Mutating a nanobody against Cas2

The target is the CRISPR-associated endoribonuclease Cas2 from Nitrincola tibetensis.

Target sequence: MKIMHLQHYLVCYDIADPRRLQRVFKASRKVGIAFQYSVVYLYCTDEKLDEFLLYISQLINPLEDDIRAYRISSVNHIKTLGEPLIPEGIHARWTVHFS

Starting nanobody, numbered sequentially rather than by an antibody scheme: QVQLVESGGGLVQAGGSLRLSCAASGNKFKNSLMGWYRQTPGSQRELVATILRLAGKFAGNTNYVDSVKGRFTISGDNAKNTVYLQMSSLKPEDTAVYYCNLTVVNKEAGELENYWGQGTQVTVSS

Here is the predicted structure of the unmutated complex.
Amino acid sequence: MKIMHLQHYLVCYDIADPRRLQRVFKASRKVGIAFQYSVVYLYCTDEKLDEFLLYISQLINPLEDDIRAYRISSVNHIKTLGEPLIPEGIHARWTVHFS
Amino acid sequence: QVQLVESGGGLVQAGGSLRLSCAASGNKFKNSLMGWYRQTPGSQRELVATILRLAGKFAGNTNYVDSVKGRFTISGDNAKNTVYLQMSSLKPEDTAVYYCNLTVVNKEAGELENYWGQGTQVTVSS
């Protein structure tokens, strides 16, 4: 029996090429909430995070691009300044699974 | 130590077929991406085909560059920890060094790690 353990992740990417960045951004919107163009929030199992990271690894140039995933305790402590890319209160499809 | 050993390259006439193999040893990753890249002199290394491994098994999730769709097929053998690239209807522009790649998530750093084979030459003559 698999034990599902959902955790909060921020996946941050620094993509040197605009076309690759757009493809990564498009892929990230399918699985999480884009907090910024280069930062996506995922609420998922560790296995799903691995799957996402391995999927987008096909879209990047490992010599020029960087991806990092950070586990965070909650989204409630994130502070913002300015106009966020996505309106406050938006839920990703994966966060619906938690509810 | 992770090691990747490619085999199956060589010289073939246009329209012919080759099957590349890449055996991974040293460590068996539950979640990984394996695949093939190719490179010609003066160009960047190009993704050719990939296959996803989830929960220790090769899944049906494959990806191909447009120029090889319908001609190349990637597959995996879980027992042998090996991936294959079946290349059919080969063209002179498929001439390149083909590199096996294994991509895994480094849990400590939260980043991707890439392992590469030494490469195998594929030459397609007219």

All structures and binding outcomes here come from computation, not from measurement.

What happens when the binder takes S32Y in CDR1 and L54F in CDR2? In the starting design, which is the first reference, S32 only grazes target L54, while the binder's own L54 rests against target E51.

Result: Predicted affinity is about the same, and the reference stays. Y32 still grazes target L54, and F54 still rests against target E51. Despite small shifts elsewhere, the larger rings appear to add little in this setting.

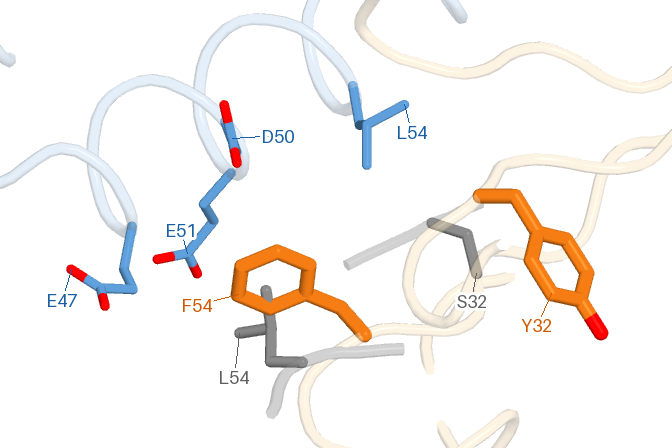
Binder L54F and S32Y near target E47, D50, E51 and L54, with old side chains gray, new ones orange and target residues blue. Each close-up shows one of several predicted models, with close polar atoms joined by dashes; the description keeps to bonds found in a majority of the models.

How does a variant with L33N, L54D and G110V compare? Binder L33 lies against target Q58, binder L54 against target E51, and G110 in CDR3 shares a backbone hydrogen bond with target A69.

Result: The predicted effect is positive, and this variant becomes the reference. N33 hydrogen bonds to target S57 while still touching Q58. V110 keeps the backbone bond and packs against target L49 and A69, whereas D54 has no lasting contact. The backbone of binder N61 also gains a bond to target Q58. The new polar contacts may explain the gain, but no single mutation can be credited.

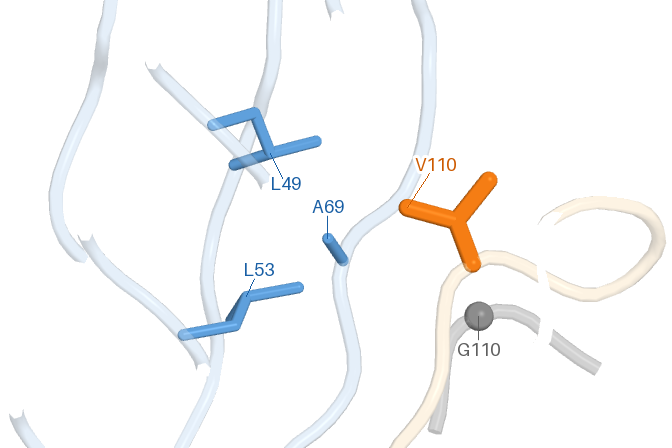
Binder G110V with target L49, L53 and A69.

What do T103Q and E111Q do in CDR3? Binder T103 makes only faint contact with target L54 and S57, and E111 forms a salt bridge with target R68.

Result: The pair is expected to reduce affinity and is not kept. Q103 reaches target P62 and bonds to the backbone of S57, while Q111 trades the salt bridge for a hydrogen bond. Binder L112 loses contact with target L53, so disturbed hydrophobic packing may outweigh the additions.

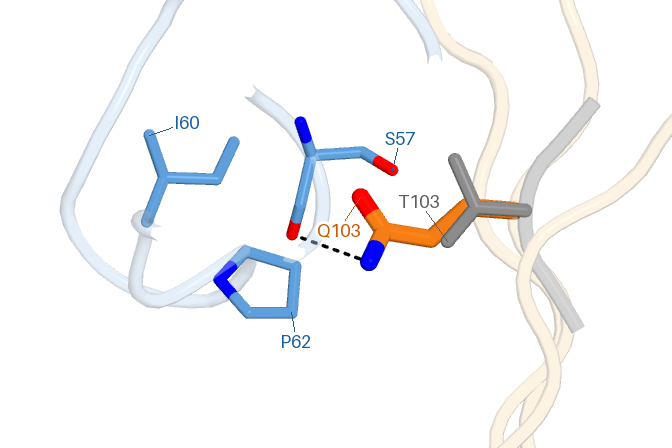
Binder T103Q beside target S57, I60 and P62.

What follows from L52A with K107Y? Binder L52 sits against target L54 and Q58, while K107 has no persistent partner in this reference.

Result: Predicted affinity is much lower, and the reference stands. The variant cannot be placed reliably on the target, so its contacts are unknown. Shortening the leucine plausibly removes useful packing, although the tyrosine could also be responsible.

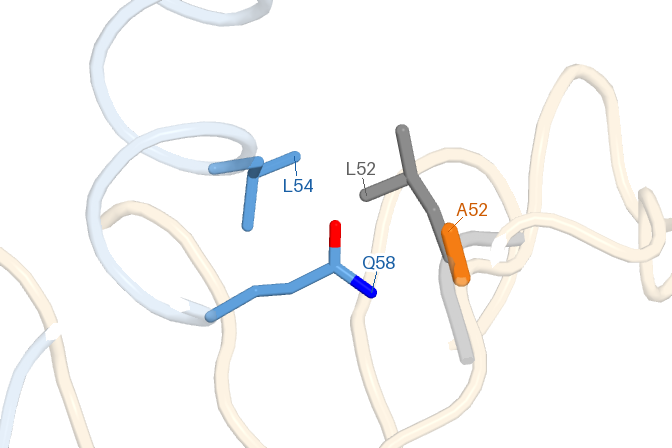
Binder L52A with target L54 and Q58.

What is the effect of D54F alone? The binder's aspartate makes no regular contact with the target.

Result: This mutation is computed to be favorable and joins the reference. F54 packs against target E51 and L54. A neutral ring probably suits this stretch of helix better than a negative charge near E51, and it is preferred even though some framework contacts are lost.

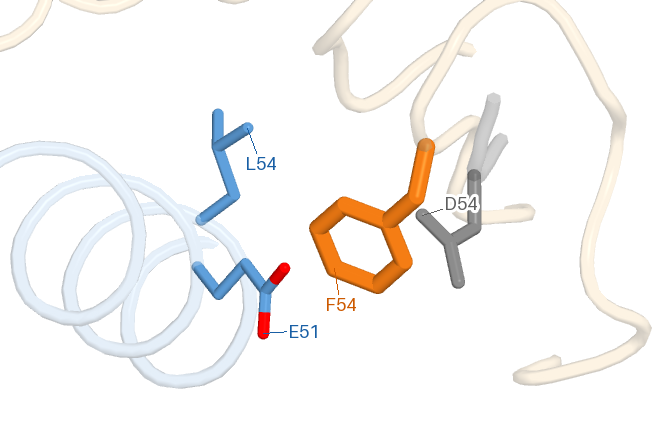
Binder D54F next to target E51 and L54.

How does the binder respond to V110G and E111R? V110 touches target A69 and bonds to its backbone, and E111 lies against target R68 in a salt bridge.

Result: The variant is expected to be a stronger binder and is the new reference. G110 retains the backbone bond, and R111 packs against target R68 despite their like charges. Those local contacts do not explain the gain. Binder K107 acquires a salt bridge to target D46, so the loop may settle better as a whole.

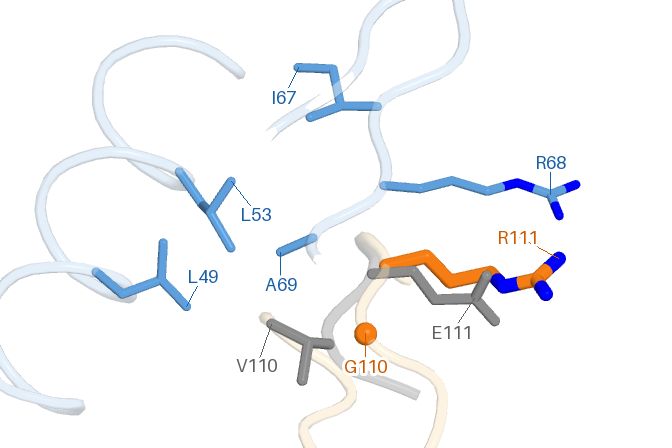
Binder V110G and E111R among target L49, L53, I67, R68 and A69.

What if V105A and R111G shorten two CDR3 side chains? V105 nestles against target D50, L53 and L54, and R111 lies along target R68.

Result: The predicted effect is negative, so neither is retained. A105 only brushes the valine's former partners, and G111 scarcely meets target I67 and R68. Lost packing is the likely cost, though its division between the two sites is unknown.

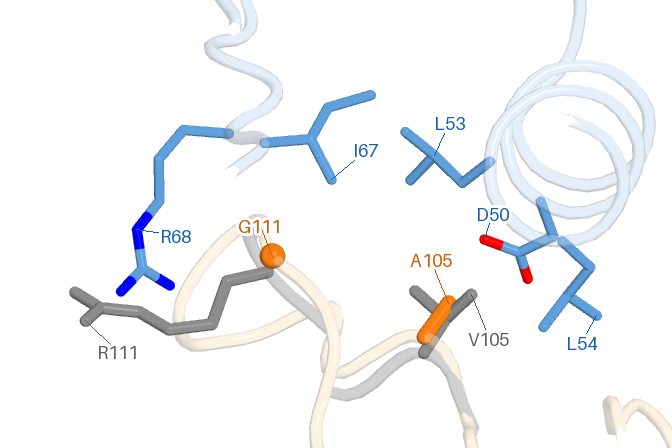
Binder V105A and R111G with target D50, L53, L54, I67 and R68.

What comes of two tyrosines, N33Y and R111Y? Binder N33 hydrogen bonds to target S57, while R111 leans on target R68.

Result: This variant is expected to be a far weaker binder and is set aside. No dependable bound structure emerges. One possibility is that a ring is too large for the space around position 33, but there are no contacts to confirm it.

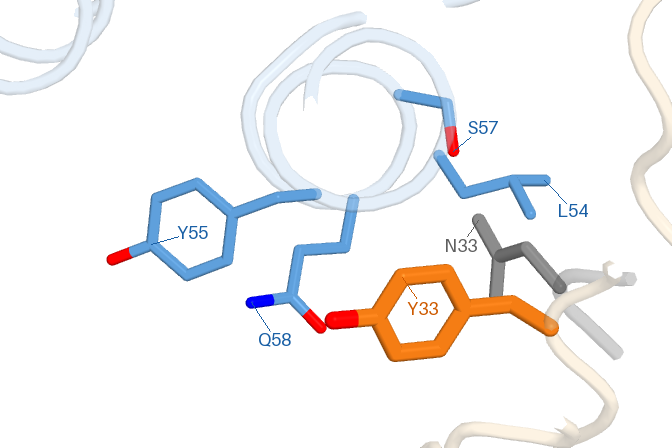
Binder N33Y near target L54, Y55, S57 and Q58.

How do T50V, I51T and L52F in CDR2 fare together? T50 hydrogen bonds to target Q58, I51 hardly meets that residue, and L52 packs against target L54, Y55 and Q58.

Result: The combination is computed to be strongly unfavorable, leaving the reference in place. V50 touches target Q58 without bonding to it, T51 has no stable contact, and F52 keeps the leucine's partners. Binder N61 also loses its backbone bond to Q58. Valine lacks threonine's hydroxyl, and depriving the glutamine of polar partners is a likely cause.

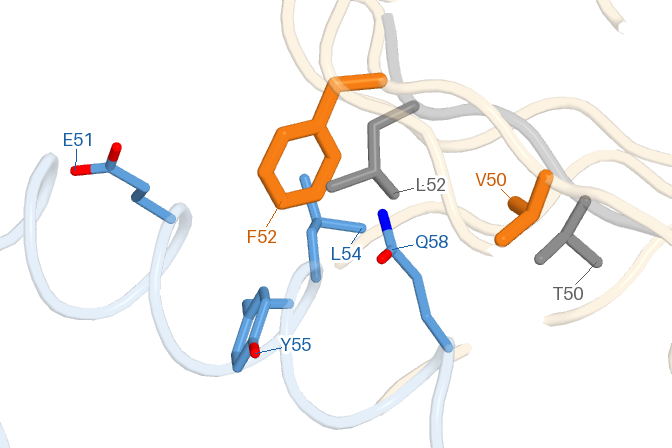
Binder L52F and T50V with target E51, L54, Y55 and Q58.

Where does R111K leave the design? The binder's arginine rests against target R68, close to its positive charge.

Result: Predicted affinity is essentially unchanged, and R111 stays. Lysine makes the same contact with the same charge, which suggests that either long basic side chain can serve here.

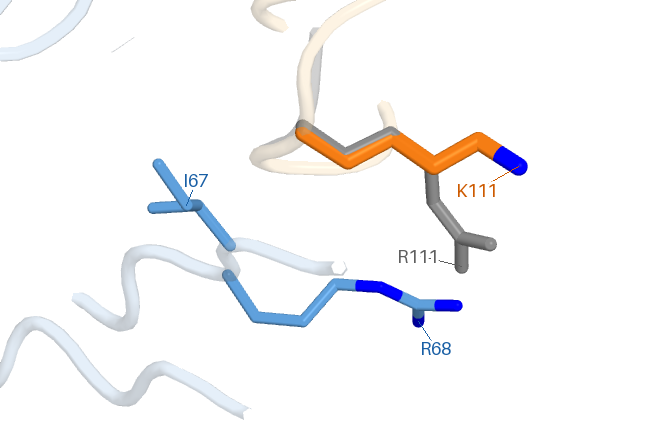
Binder R111K beside target I67 and R68.

What happens with N33L, K57P and K107R? Binder N33 bonds to target S57, binder K57 has no settled contact, and K107 forms salt bridges with target D46 and D50.

Result: These mutations are expected to reduce affinity sharply, and the variant is dropped. L33 touches target Q58 but cannot make the side-chain bond to S57, and binder N61 loses its backbone bond to Q58. P57 stays out of contact, while R107 touches target D46 and bridges to D50. The missing hydrogen bonds may matter most, although the three effects are not separated.

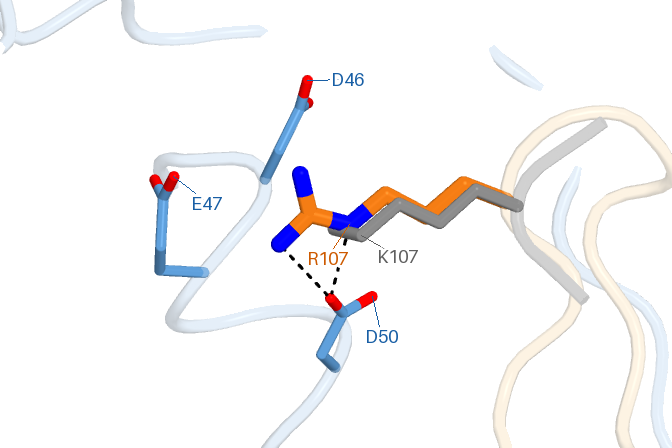
Binder K107R with target D46, E47 and D50.

How does N31T with K107F compare? Binder N31 just skims target L54, and K107 pairs with the acidic target residues D46 and D50.

Result: The predicted effect is strongly negative, and the reference is unchanged. The model finds no trustworthy binding arrangement. Phenylalanine cannot form salt bridges, so removing the charge facing this acidic patch is a reasonable suspect, though N31T may contribute.

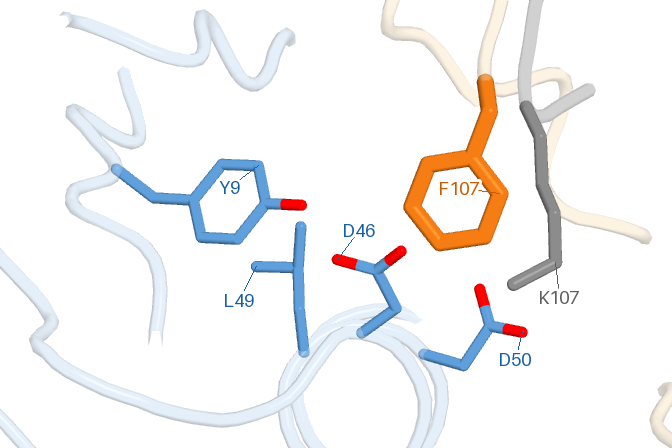
Binder K107F near target Y9, D46, L49 and D50.

What is the outcome of N33S, F54T and R111E? N33 bonds to target S57, F54 covers target E51 and L54, and R111 contacts target R68.

Result: Predicted affinity is lower, so none is carried forward. S33 makes only glancing contacts, and T54 makes none consistently. E111 restores the salt bridge to target R68, but this apparently does not make up for the lost hydrogen bond and ring packing.

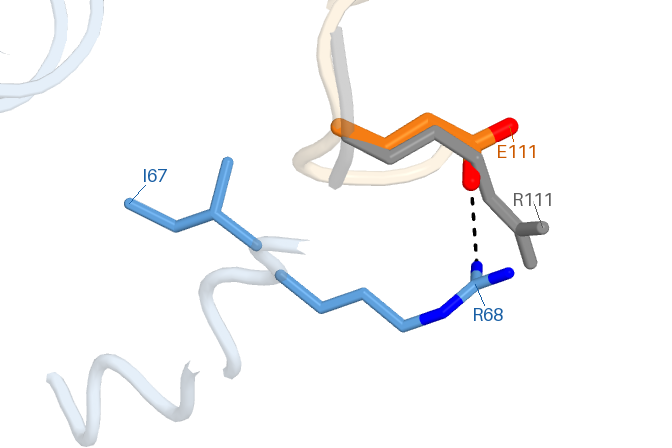
Binder R111E with target I67 and R68.

What do N33L and V104T bring? N33 supplies the hydrogen bond to target S57, whereas V104 only lightly meets target L54.

Result: A much weaker binder is expected, and the reference holds. T104 remains marginal, while L33 settles against target Q58. Binder L52 loses contact with target Y55 and Q58, and binder N61 loses its backbone bond to Q58. The leucine seems to unsettle neighboring contacts as well as giving up the S57 bond.

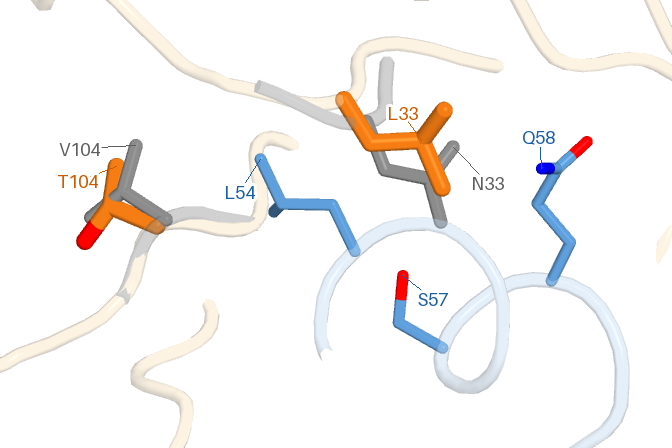
Binder N33L and V104T beside target L54, S57 and Q58.

How does the design fare with S32R, L52F and F54V? S32 grazes target L54, L52 fits against target L54, Y55 and Q58, and F54 lies over target E51 and L54.

Result: The set is computed to be highly unfavorable and is not adopted. R32 stays peripheral and F52 meets the same residues as before, but V54 falls out of steady contact, and binder N63 no longer packs against target Q58. Extra bulk at binder position 52 and too little reach at 54 could both contribute.

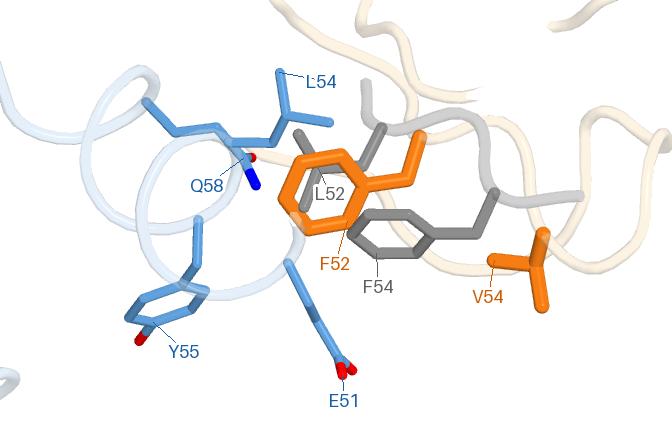
Binder L52F and F54V with target E51, L54, Y55 and Q58.

What does N33R do by itself? The asparagine it replaces hydrogen bonds to target S57.

Result: Predicted affinity is far lower, and N33 remains. R33 still bonds to target S57 and packs against S57 and Q58, and binder N31 gains a bond to target D50. However, the backbone bond from binder N61 to target Q58 disappears. Bonding to S57 is therefore not enough, and arginine's size or charge probably disturbs the fit around Q58.

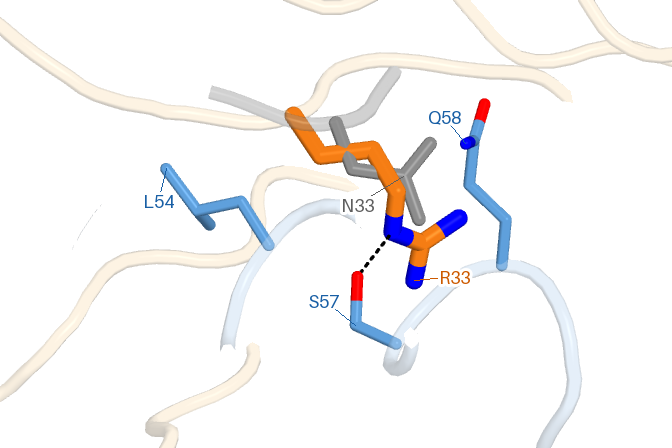
Binder N33R near target L54, S57 and Q58.

What if S32Y accompanies N33L? S32 has slight contact with target L54, and N33 has its bond to target S57.

Result: The pair is expected to reduce affinity greatly and is discarded. Y32 adds little contact, and L33 presses against target S57 and Q58 without a hydrogen bond. Binder L52 again parts from target Y55 and Q58, and binder N61 loses its bond. This recurring pattern points toward N33L as the main cause.

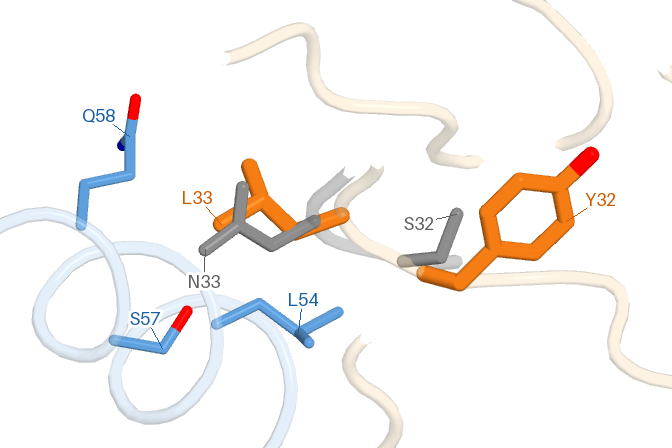
Binder N33L and S32Y with target L54, S57 and Q58.

What follows from F58P with K107R? Binder F58 has no sustained target contact, and K107 makes salt bridges to target D46 and D50.

Result: The mutations are expected to enhance affinity, and both enter the reference. R107 keeps both salt bridges and also packs against target D46. P58 makes no steady contact, yet binder K57 gains a salt bridge to target E51, and binder N61 adds a hydrogen bond to target Q58. Proline may shape CDR2 favorably and arginine may fit the acidic patch better, but neither is tested alone.

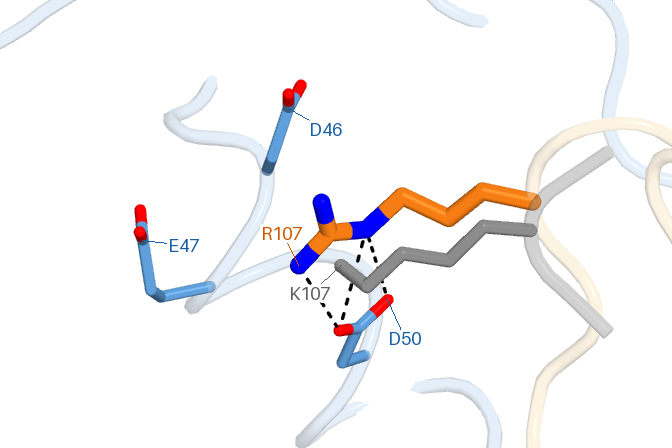
Binder K107R beside target D46, E47 and D50.

How does a variant with S32L, R107K and N114L compare? S32 skims target L54, R107 bridges to target D46 and D50, and N114 just reaches target P62.

Result: The predicted effect is strongly negative, so the reference is kept. L32 has no regular contact, and K107 preserves both salt bridges. L114 now packs against target P62 while binder W116 loses that contact. Leucine may displace the tryptophan, though the contacts do not clearly account for so large a drop.

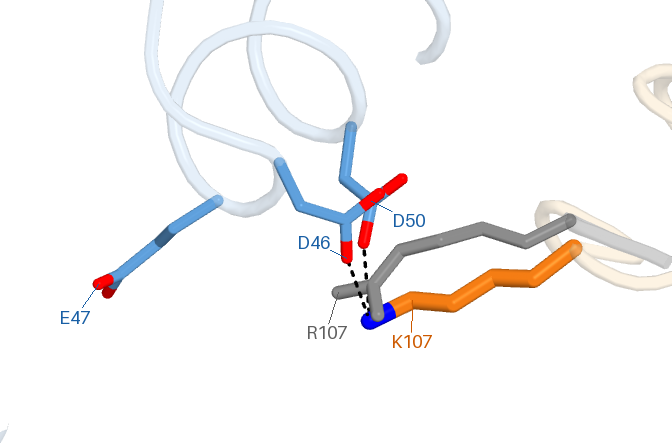
Binder R107K with target D46, E47 and D50.

The best design overall is the variant that introduces F58P and K107R. It differs from the start by L33N, L54F, F58P, K107R and E111R, with position 110 back at glycine. Its predicted affinity is much higher than that of the start, and its interface is modelled with confidence.

Final sequence: QVQLVESGGGLVQAGGSLRLSCAASGNKFKNSNMGWYRQTPGSQRELVATILRFAGKPAGNTNYVDSVKGRFTISGDNAKNTVYLQMSSLKPEDTAVYYCNLTVVNREAGRLENYWGQGTQVTVSS

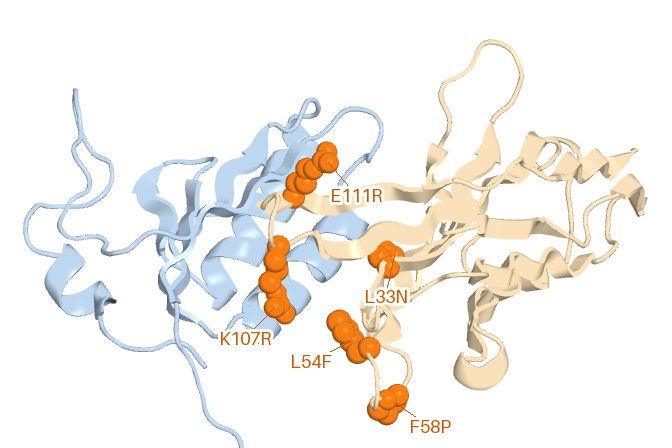
The whole final complex, with the target pale blue, the binder pale orange and side chains that differ from the start as orange spheres.

What does this target want from a binder? The predictions favor compact polar partners for target S57 and Q58, supplied by asparagine at binder position 33 together with T50, N61 and N63. Along the same target helix, they favor hydrophobic packing from binder L52, V105 and L112, with phenylalanine at binder position 54. The acidic target residues suit positive side chains, with binder R107 facing D46 and D50 and binder K57 facing E51. Binder G110 bonds to the backbone of target A69, a long side chain such as arginine or lysine at 111 lies against target R68, and framework Y37 and W116 cover target P62.

The predictions argue against replacing binder N33, especially with a larger or hydrophobic residue, and against losing hydrogen bonds to target Q58. Variants with an aromatic residue at binder position 107, alanine or phenylalanine at 52, or alanine at 105 are also disfavored, although each carries other mutations. An added contact or an opposite charge does not ensure higher predicted affinity, particularly when existing contacts along the helix are lost.